Student: A tyrosine sits among aspartates on an exposed strand of our target, bacterial 6,7-dimethyl-8-ribityllumazine synthase.

The target sequence is: MKVETENPLEICFPRKVETLIIQAPYYKEISENLLFGATDYLDTHGIPYDVMDVSGALEIPALLKFIQDAPKQYDAFVVLGCVIRGESYHFEIVCNETMRKIYDLVERYDLALGNGILTVENEQQAKDRSEKQGRNNGREAAIAAMAMLNHKFELCLIK

The starting minibinder is: GERLLRRRELGDNVYQLYRVDDQYVIRRSRRGSSEEEVLKVLDASISLYTAREIFDEVLAEEQ

A model of the two together, with the target as the first chain:
Amino acid sequence: MKVETENPLEICFPRKVETLIIQAPYYKEISENLLFGATDYLDTHGIPYDVMDVSGALEIPALLKFIQDAPKQYDAFVVLGCVIRGESYHFEIVCNETMRKIYDLVERYDLALGNGILTVENEQQAKDRSEKQGRNNGREAAIAAMAMLNHKFELCLIK
Amino acid sequence: GERLLRRRELGDNVYQLYRVDDQYVIRRSRRGSSEEEVLKVLDASISLYTAREIFDEVLAEEQ
């Protein structure tokens, strides 16, 4: 194991931070892989988190908005889900509207957000992108959330 | 199945809140260990908000 002076394995925030994971766990195996990747990263770095489920990808931005209006606030967000192209024309609507609204909220509320919503052509792609031995996109989303939270502290946008 | 709802650390221990069927389950494990101890089981007739408050009370008592 390598000891790093800048310590890329250590996340150093000026206070205890909290992360919310919002997941749309429609595809069981894929969802479990995504959640494991994200929580494994957060666990390794001692970051506390809550997990909230929604029924589908379109509900993710709605819950994000509810949270901004709720008394319990979070410093960072990880969103997880999987949309697989199917026989219907619904795929493009789900993907586009979900992403558009998420990033509208990111801009509006200065959210530190990591995006692990897979938008794929088939289940094998979803598996490859979600698995620990593959791209591990759940982990990458948690990394992105923490990186953006670090930027917010470094830029003095939050205390 | 089980749904993870909240995770917190206190010292060398990890505390987790799960939804399991019609119950909330509060578990404690040592960091890095696969062994878990069930500290409390709550009827899911209470709200998630209440379950989370009870979880926080459990952590406070562990300090």
């Amino acid at each position: 194991m390598k000891v790093e002076t800048e310590n890329p394995l250590e996340i150093c925030f000026p206070r205890k931070v909290e992360t919310l994971i919002i997941q749309a766990p429609y595809y069981k195996e894929i969802s479990e892989n995504l959640l494991f990747g994200a929580t494994d990263y957060l666990d390794t770095h001692g970051i506390p988190y809550d997990v909230m489920d929604v029924s589908g990808a379109l509900e993710i931005p709605a819950l994000l908005k509810f949270i901004q209006d709720a008394p319990k606030q979070y410093d960072a967000f990880v969103v997880l889900g999987c949309v697989i192209r199917g026989e219907s024309y619904h795929f493009e609507i789900v993907c586009n509207e979900t992403m558009r609204k998420i990033y509208d909220l990111v801009e509006r509320y200065d959210l530190a957000l990591g995006n692990g919503i897979l938008t794929v052509e088939n289940e094998q792609q979803a598996k490859d992108r979600s698995e620990k031995q593959g791209r591990n996109n759940g982990r990458e989303a948690a990394i992105a959330a923490m990186a953006m939270l670090n930027h917010k502290f470094e830029l003095c946008l939050i205390k | 199945g089980e749904r993870l709802l909240r995770r917190r650390e206190l010292g060398d221990n990890v505390y987790q809140l799960y939804r399991v069927d019609d119950q909330y389950v509060i578990r404690r494990s040592r960091r890095g260990s696969s062994e878990e101890e069930v500290l409390k089981v709550l009827d899911a007739s209470i709200s998630l908000y209440t379950a989370r408050e009870i979880f926080d009370e459990v952590l406070a008592e562990e300090q």

How do they meet?

Tutor: Every structure and outcome here is a computed prediction, unconfirmed by experiment. The binder's first strand pairs with that target strand, its Leu5 and Arg7 making backbone hydrogen bonds to target Val51 and Tyr49. Binder arginines reach nearby acidic side chains, and the binder's helix lies alongside. We'll call the best design so far the parent.

Student: Binder Asp21 in a loop, Arg27 in the third strand and Thr50 in the helix make no lasting target contact. What does D21G+R27K+T50E do to the interaction?

Tutor: It is predicted to tighten it, and this variant becomes the parent. The new residues also stay clear of the target, so contacts don't explain the gain, and no single mutation can be credited.

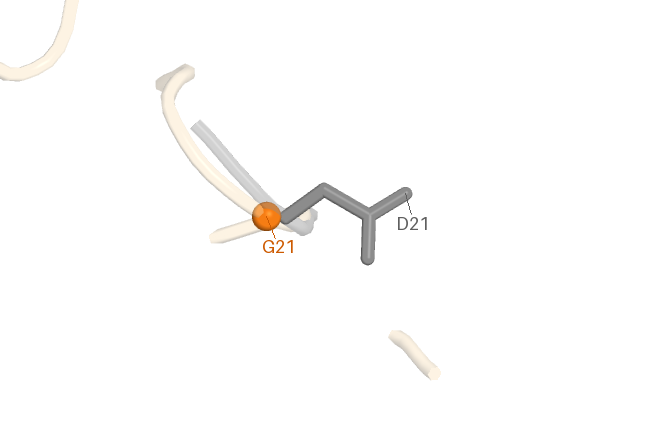
D21G is shown with no target residue near enough to draw; close-ups have the old side chain gray, the new one orange and target residues blue. Here and below, any dashes link polar atoms that lie close in one sampled model; the discussion ignores those that don't recur across predictions.

Student: Arg52, on the binder's helix, rests against target Asp50. With R52F, would the complex be more or less stable?

Tutor: Far more stable, by prediction, so R52F is kept. Phe52 also lies against Asp50, and the binder's own Tyr49 now meets target Pro71 and Lys72. A broad, rigid ring probably fits here better than a flexible, charged chain.

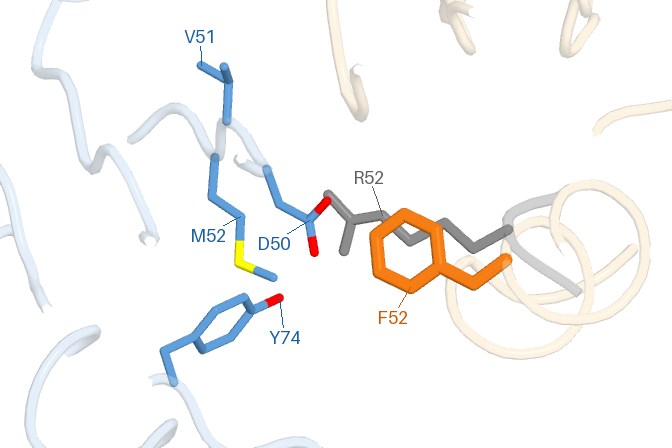
R52F is shown with target Asp50, Val51, Met52 and Tyr74.

Student: Binder Leu5 pairs its backbone with target Val51. How would L5G fare against the parent?

Tutor: Likely worse. The backbone bond survives, and binder Leu48 gains contact with target Met52, but glycine's flexibility may make the pairing strand harder to hold in shape.

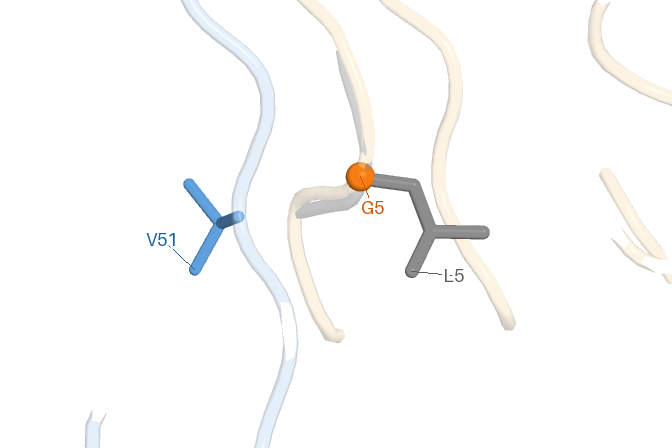
L5G is shown beside target Val51.

Student: Binder Arg6 lies against target Asp50 and forms a salt bridge with it, close to target Lys72. Would R6W bind better or worse?

Tutor: Far worse, as modelled, with no reliable placement on the target. That leaves no new contacts to read, though losing the charge pair or adding a bulky ring could be responsible.

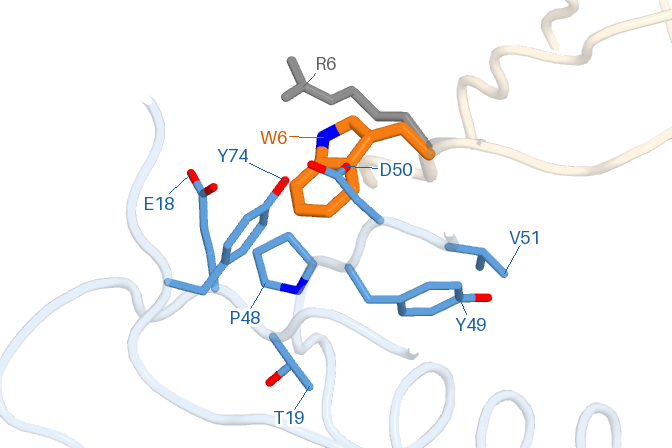
R6W is overlaid on the parent's pose, near target Glu18, Tyr49, Asp50 and Tyr74.

Student: Arg3, early in the binder's first strand, forms a salt bridge with target Asp53. What does R3T do?

Tutor: It loosens the predicted interaction. Threonine only grazes Asp53, suggesting that this aspartate is better served by a long, positive partner.

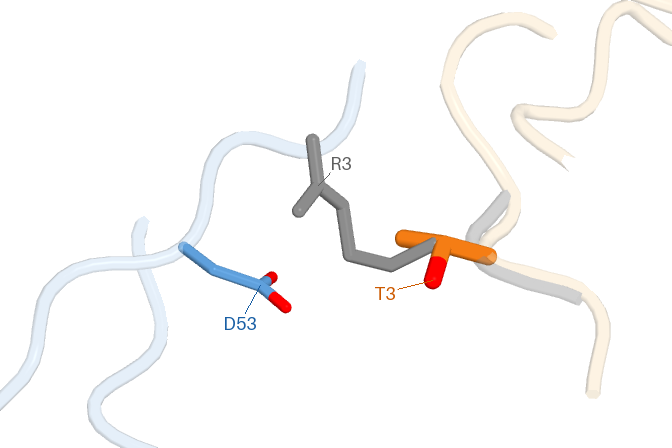
R3T is shown with target Asp53.

Student: Binder Leu4 sits against target Tyr49 and Val51, and Leu5 bonds to the Val51 backbone. Would L4I+L5R make the complex more or less stable?

Tutor: More stable in the prediction, making this the new parent. Ile4 retains the Tyr49 contact, while Arg5 keeps the backbone bond and takes over the Asp53 salt bridge from Arg3. Binder Tyr49 settles against target Met52, and binder Arg6 eases away from target Lys72 and Asp50 while keeping its salt bridge. The new charge pair may help, but neither mutation is tested alone.

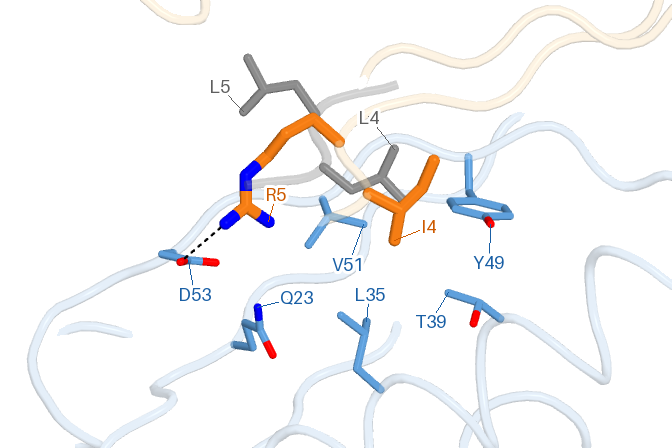
L4I+L5R is shown with target Leu35, Tyr49, Val51 and Asp53.

Student: Binder Ile4 now touches target Tyr49, Arg5 pairs with target Asp53, and the binder's loop residue Asp43 has no stable partner. How would I4L+R5N+D43S fare?

Tutor: Likely worse than the parent. Leu4 touches target Tyr49 and Val51, Asn5 hydrogen-bonds to the Val51 backbone, and Ser43 stays out of contact. Losing the Asp53 salt bridge is a plausible cause, though the mutations aren't separated.

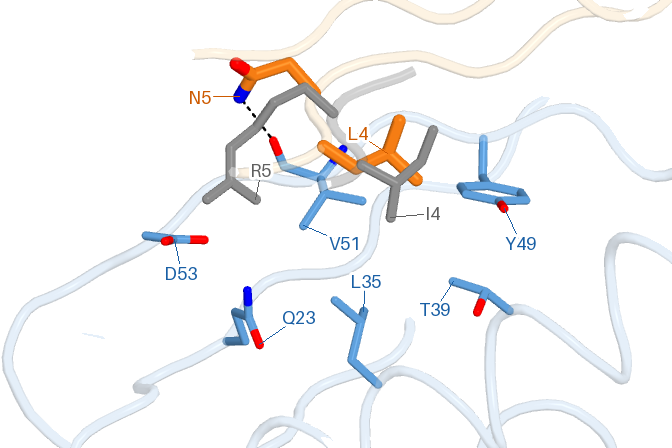
I4L and R5N are shown with target Tyr49, Val51 and Asp53.

Student: Binder Arg6 pairs with target Asp50, Glu9 brushes target Asp43 and Gly46, and helix residue Leu48 skims target Val51 and Met52. Would R6E+E9N+L48M bind better or worse?

Tutor: Far worse, the prediction says, and no convincing bound arrangement emerges. Glu6 would put a negative charge opposite Asp50, so repulsion is a reasonable guess, but the other mutations may contribute.

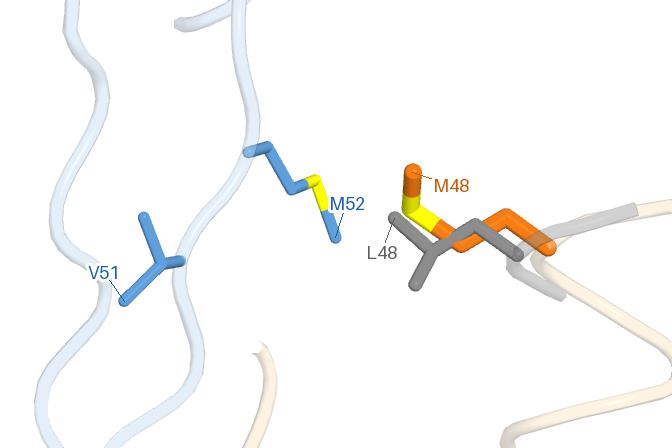
L48M is overlaid on the parent's pose, beside target Val51 and Met52.

Student: What does I4K+R5E+E9D do? It changes the binder residues touching target Tyr49, pairing with Asp53 and brushing Asp43 and Gly46.

Tutor: It greatly loosens the modelled interaction. Lys4 turns to target Thr39 and forms a salt bridge with target Asp43, Asp9 makes a backbone hydrogen bond with target Lys16, and Glu5 keeps only its backbone pairing. Binder Arg3 regains Asp53, while Arg8 leaves target Pro48. The new contacts may not make up for an acid near Asp53 and the lost packing against Tyr49.

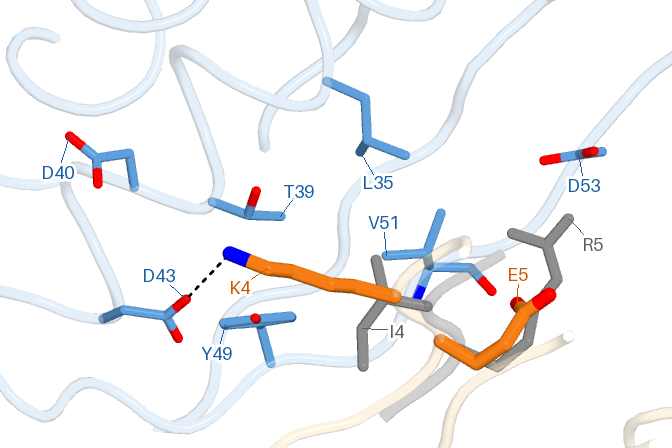
I4K and R5E are shown with target Thr39, Asp43, Tyr49 and Asp53.

Student: The binder's Tyr49, on its helix, leans on target Met52. Would Y49R leave the complex more or less stable?

Tutor: Less stable, as computed. Arg49 finds no lasting contact. An aromatic ring probably suits methionine's nonpolar side chain better than a charged group does.

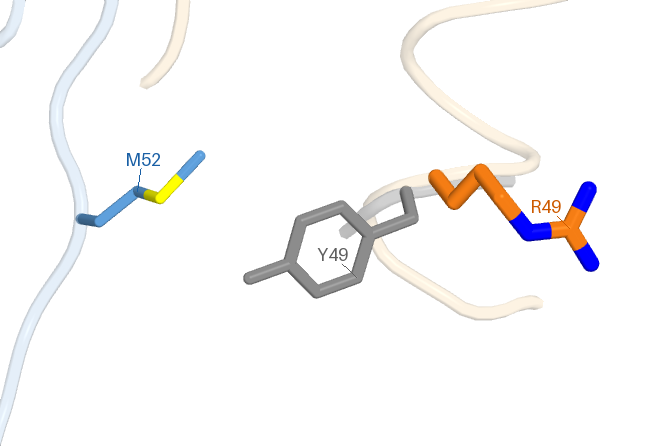
Binder mutation Y49R is shown with target Met52.

Student: Binder Ile4 touches target Tyr49, Glu9 grazes target Asp43 and Gly46, and Phe52 covers target Asp50. How would I4M+E9P+F52V fare?

Tutor: Likely far worse than the parent. Met4 shifts to target Val51 and Pro9 meets target Pro48, but Val52 falls out of contact and binder Tyr49 loses target Met52. Lost helix packing may matter, and proline could also distort the strand.

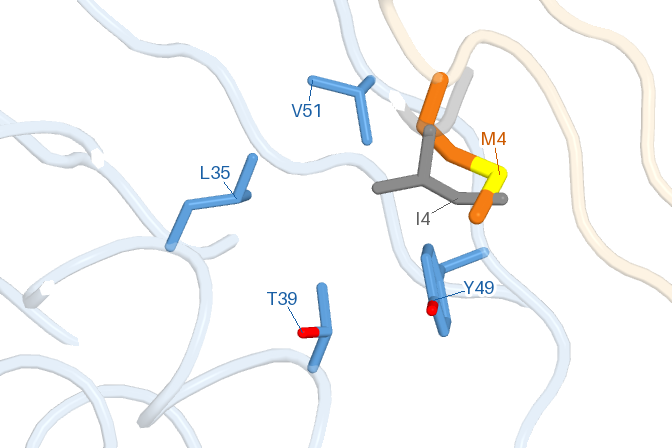
I4M is shown with target Leu35, Thr39, Tyr49 and Val51.

Student: Binder Arg8 has many target partners: salt bridges with Glu18 and Asp50, contact with Pro48 and a hydrogen bond to the Tyr49 backbone, with Lys72 nearby. Would R8Q bind better or worse?

Tutor: Neither; predicted binding is about the same, and the parent stays. Gln8 keeps the Pro48 contact and hydrogen-bonds to target Lys16 and Glu18. Those bonds may offset the lost salt bridges, so a well-connected residue can still be replaceable.

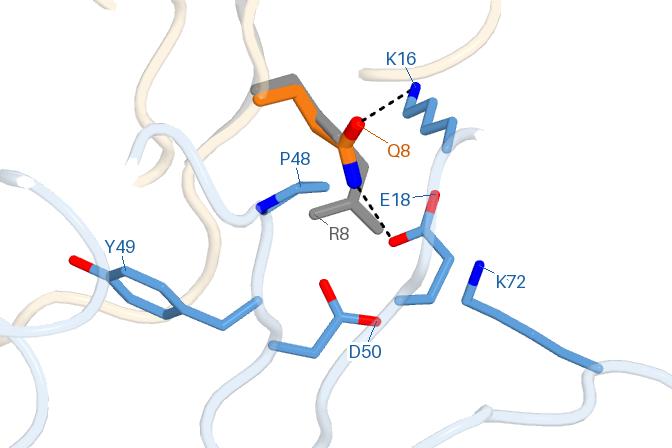
R8Q is shown with target Lys16, Glu18, Pro48 and Asp50.

Student: Binder Arg6 and Arg8 share target Asp50, and Leu48 lightly touches target Val51 and Met52. What does R6I+R8L+L48F do to the interaction?

Tutor: It is expected to loosen it sharply, and the binder has no dependable position. Removing both positive partners of Asp50 may leave that acid facing only nonpolar groups, though Phe48's share is unknown.

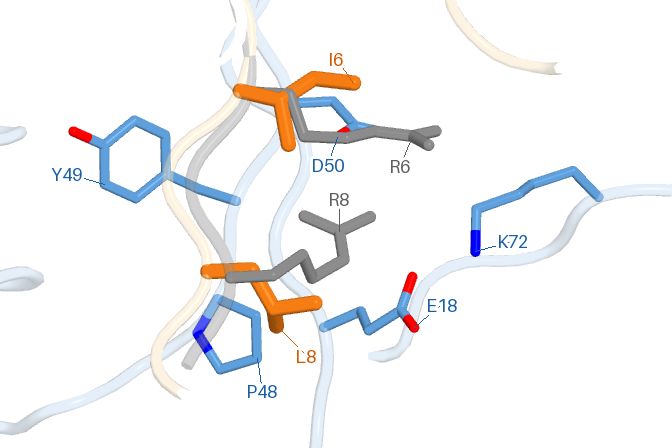
R6I and R8L are overlaid on the parent's pose, near target Glu18, Pro48, Asp50 and Lys72.

Student: Binder Arg5, Arg6 and Arg8 together engage target Asp53, Asp50 and Glu18. With R5E+R6L+R8A, would the complex be more or less stable?

Tutor: Far less stable in the prediction, with no trustworthy arrangement to inspect. The strand loses much of its positive charge and gains an acid, which probably suits this acidic surface poorly.

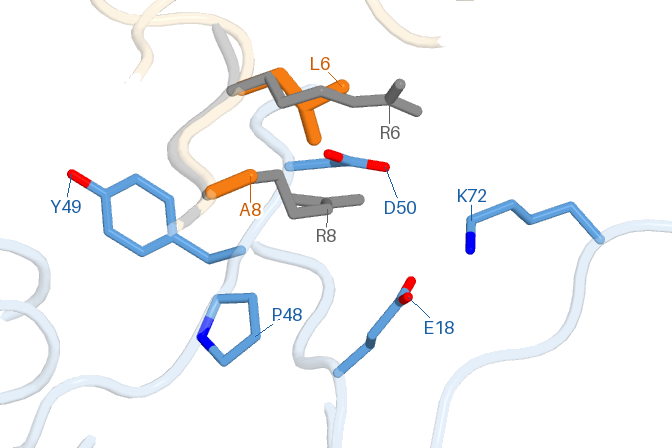
R6L and R8A are overlaid on the parent's pose, with target Glu18, Tyr49 and Asp50.

Student: Binder Leu48 makes only glancing contact with target Val51 and Met52. How would L48S fare?

Tutor: Likely worse than the parent. Ser48 has no stable contact, and binder Tyr49 loses Met52, although Arg5 gains contact with Val51. Leucine may help seat the helix so that its neighbor can reach the target.

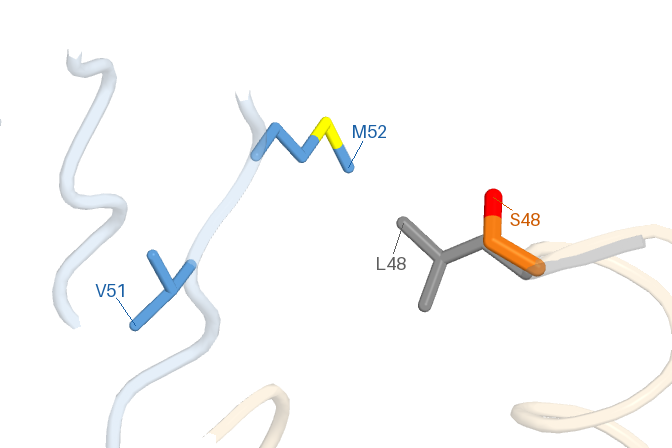
L48S is shown with target Val51 and Met52.

Student: Binder Phe52 lies over target Asp50. Would F52N bind better or worse?

Tutor: Far worse, as modelled. Asn52 makes no lasting contact, and a small polar side chain probably cannot supply the packing surface of the ring.

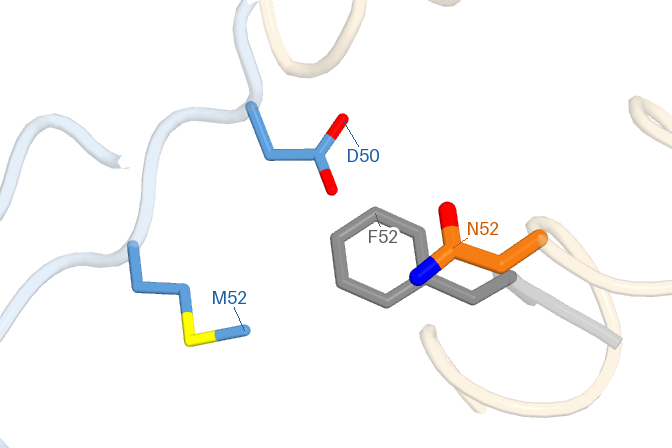
F52N is shown with target Asp50 and Met52.

Student: Binder Arg7 lies along target Tyr49 and Asp43, forming a salt bridge with the latter. Ile4 touches the same tyrosine, and Glu9 brushes target Asp43 and Gly46. What does I4T+R7L+E9D do?

Tutor: It greatly loosens the predicted interaction. Thr4 still touches the tyrosine, Leu7 keeps the packing and backbone bond, and Asp9 skims target Lys16 and Gly46. The missing salt bridge to target Asp43 is a likely contributor, but R7L isn't tested alone.

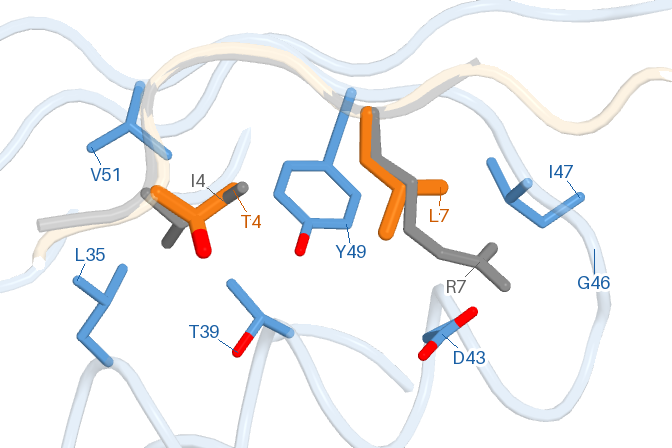
I4T and R7L are shown with target Thr39, Asp43, Tyr49 and Val51.

Student: If F52L replaced the binder's ring over target Asp50, would the complex be more or less stable?

Tutor: Less stable, by prediction. Leu52 holds no steady contact, and binder Tyr49 slips off target Met52. The loss is smaller than with asparagine, suggesting that nonpolar bulk partly substitutes for the ring.

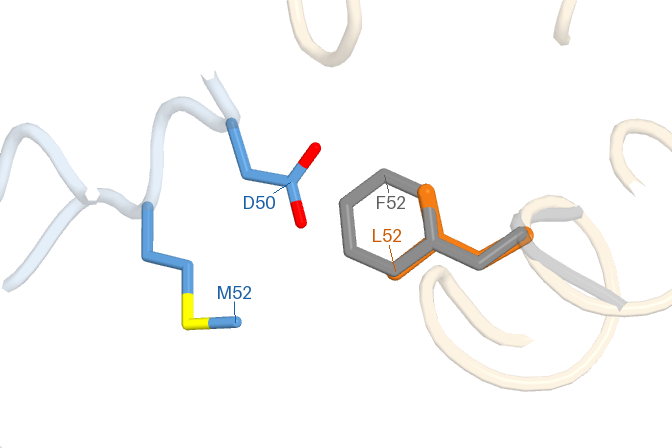
F52L is shown with target Asp50 and Met52.

Student: How would R8S+F52L fare, given binder Arg8's links to target Glu18, Pro48 and Asp50, and Phe52's contact with Asp50?

Tutor: Likely worse than the parent. Ser8 just reaches Pro48, and Leu52 just reaches Asp50. The drop resembles that of F52L alone, which fits position 8 being fairly tolerant.

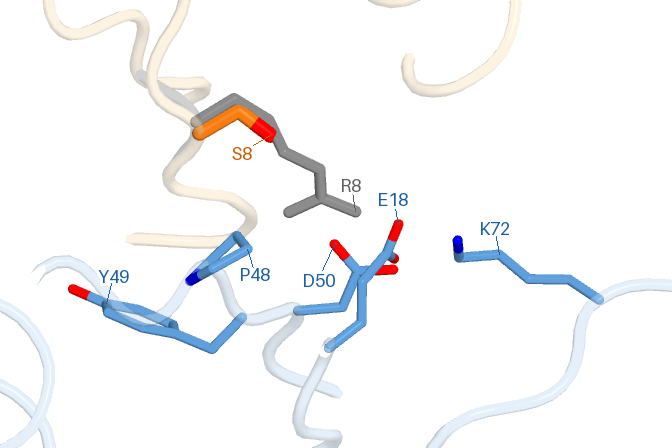
R8S is shown with target Glu18, Pro48, Asp50 and Lys72.

Student: Which design comes out best overall?

Tutor: The one carrying D21G+R27K+T50E, R52F and L4I+L5R. It is predicted to bind far better than the start, with a confidently modelled interface.

Its sequence is: GERIRRRRELGDNVYQLYRVGDQYVIKRSRRGSSEEEVLKVLDASISLYEAFEIFDEVLAEEQ

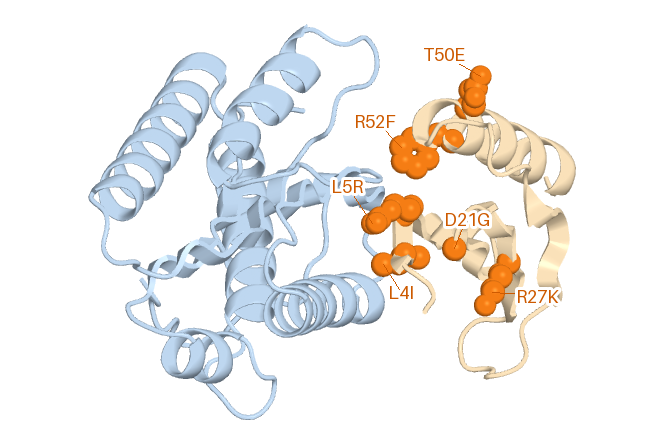
The whole final complex is shown with the target pale blue, the binder pale orange and side chains that differ from the start as orange spheres.

Student: So what does this target want from a binder?

Tutor: The predictions favor a strand that pairs with the backbone of target Tyr49 and Val51 and offers positive side chains to the surrounding acids: binder Arg5 to target Asp53, Arg6 to Asp50 and Arg7 to Asp43. Support is most direct for Arg6, since the other two arginines change only alongside other mutations. Binder position 4 does well with isoleucine against the target's tyrosine, while position 8 accepts glutamine as well as arginine.

On the binder's helix, they favor aromatic rings, Phe52 over target Asp50 and Tyr49 against target Met52, with nonpolar Leu48 beside them. They argue against glycine at position 5, against combinations that put acidic or nonpolar residues in place of the arginines at 5 to 7, and against trading the helix's rings for smaller or charged side chains.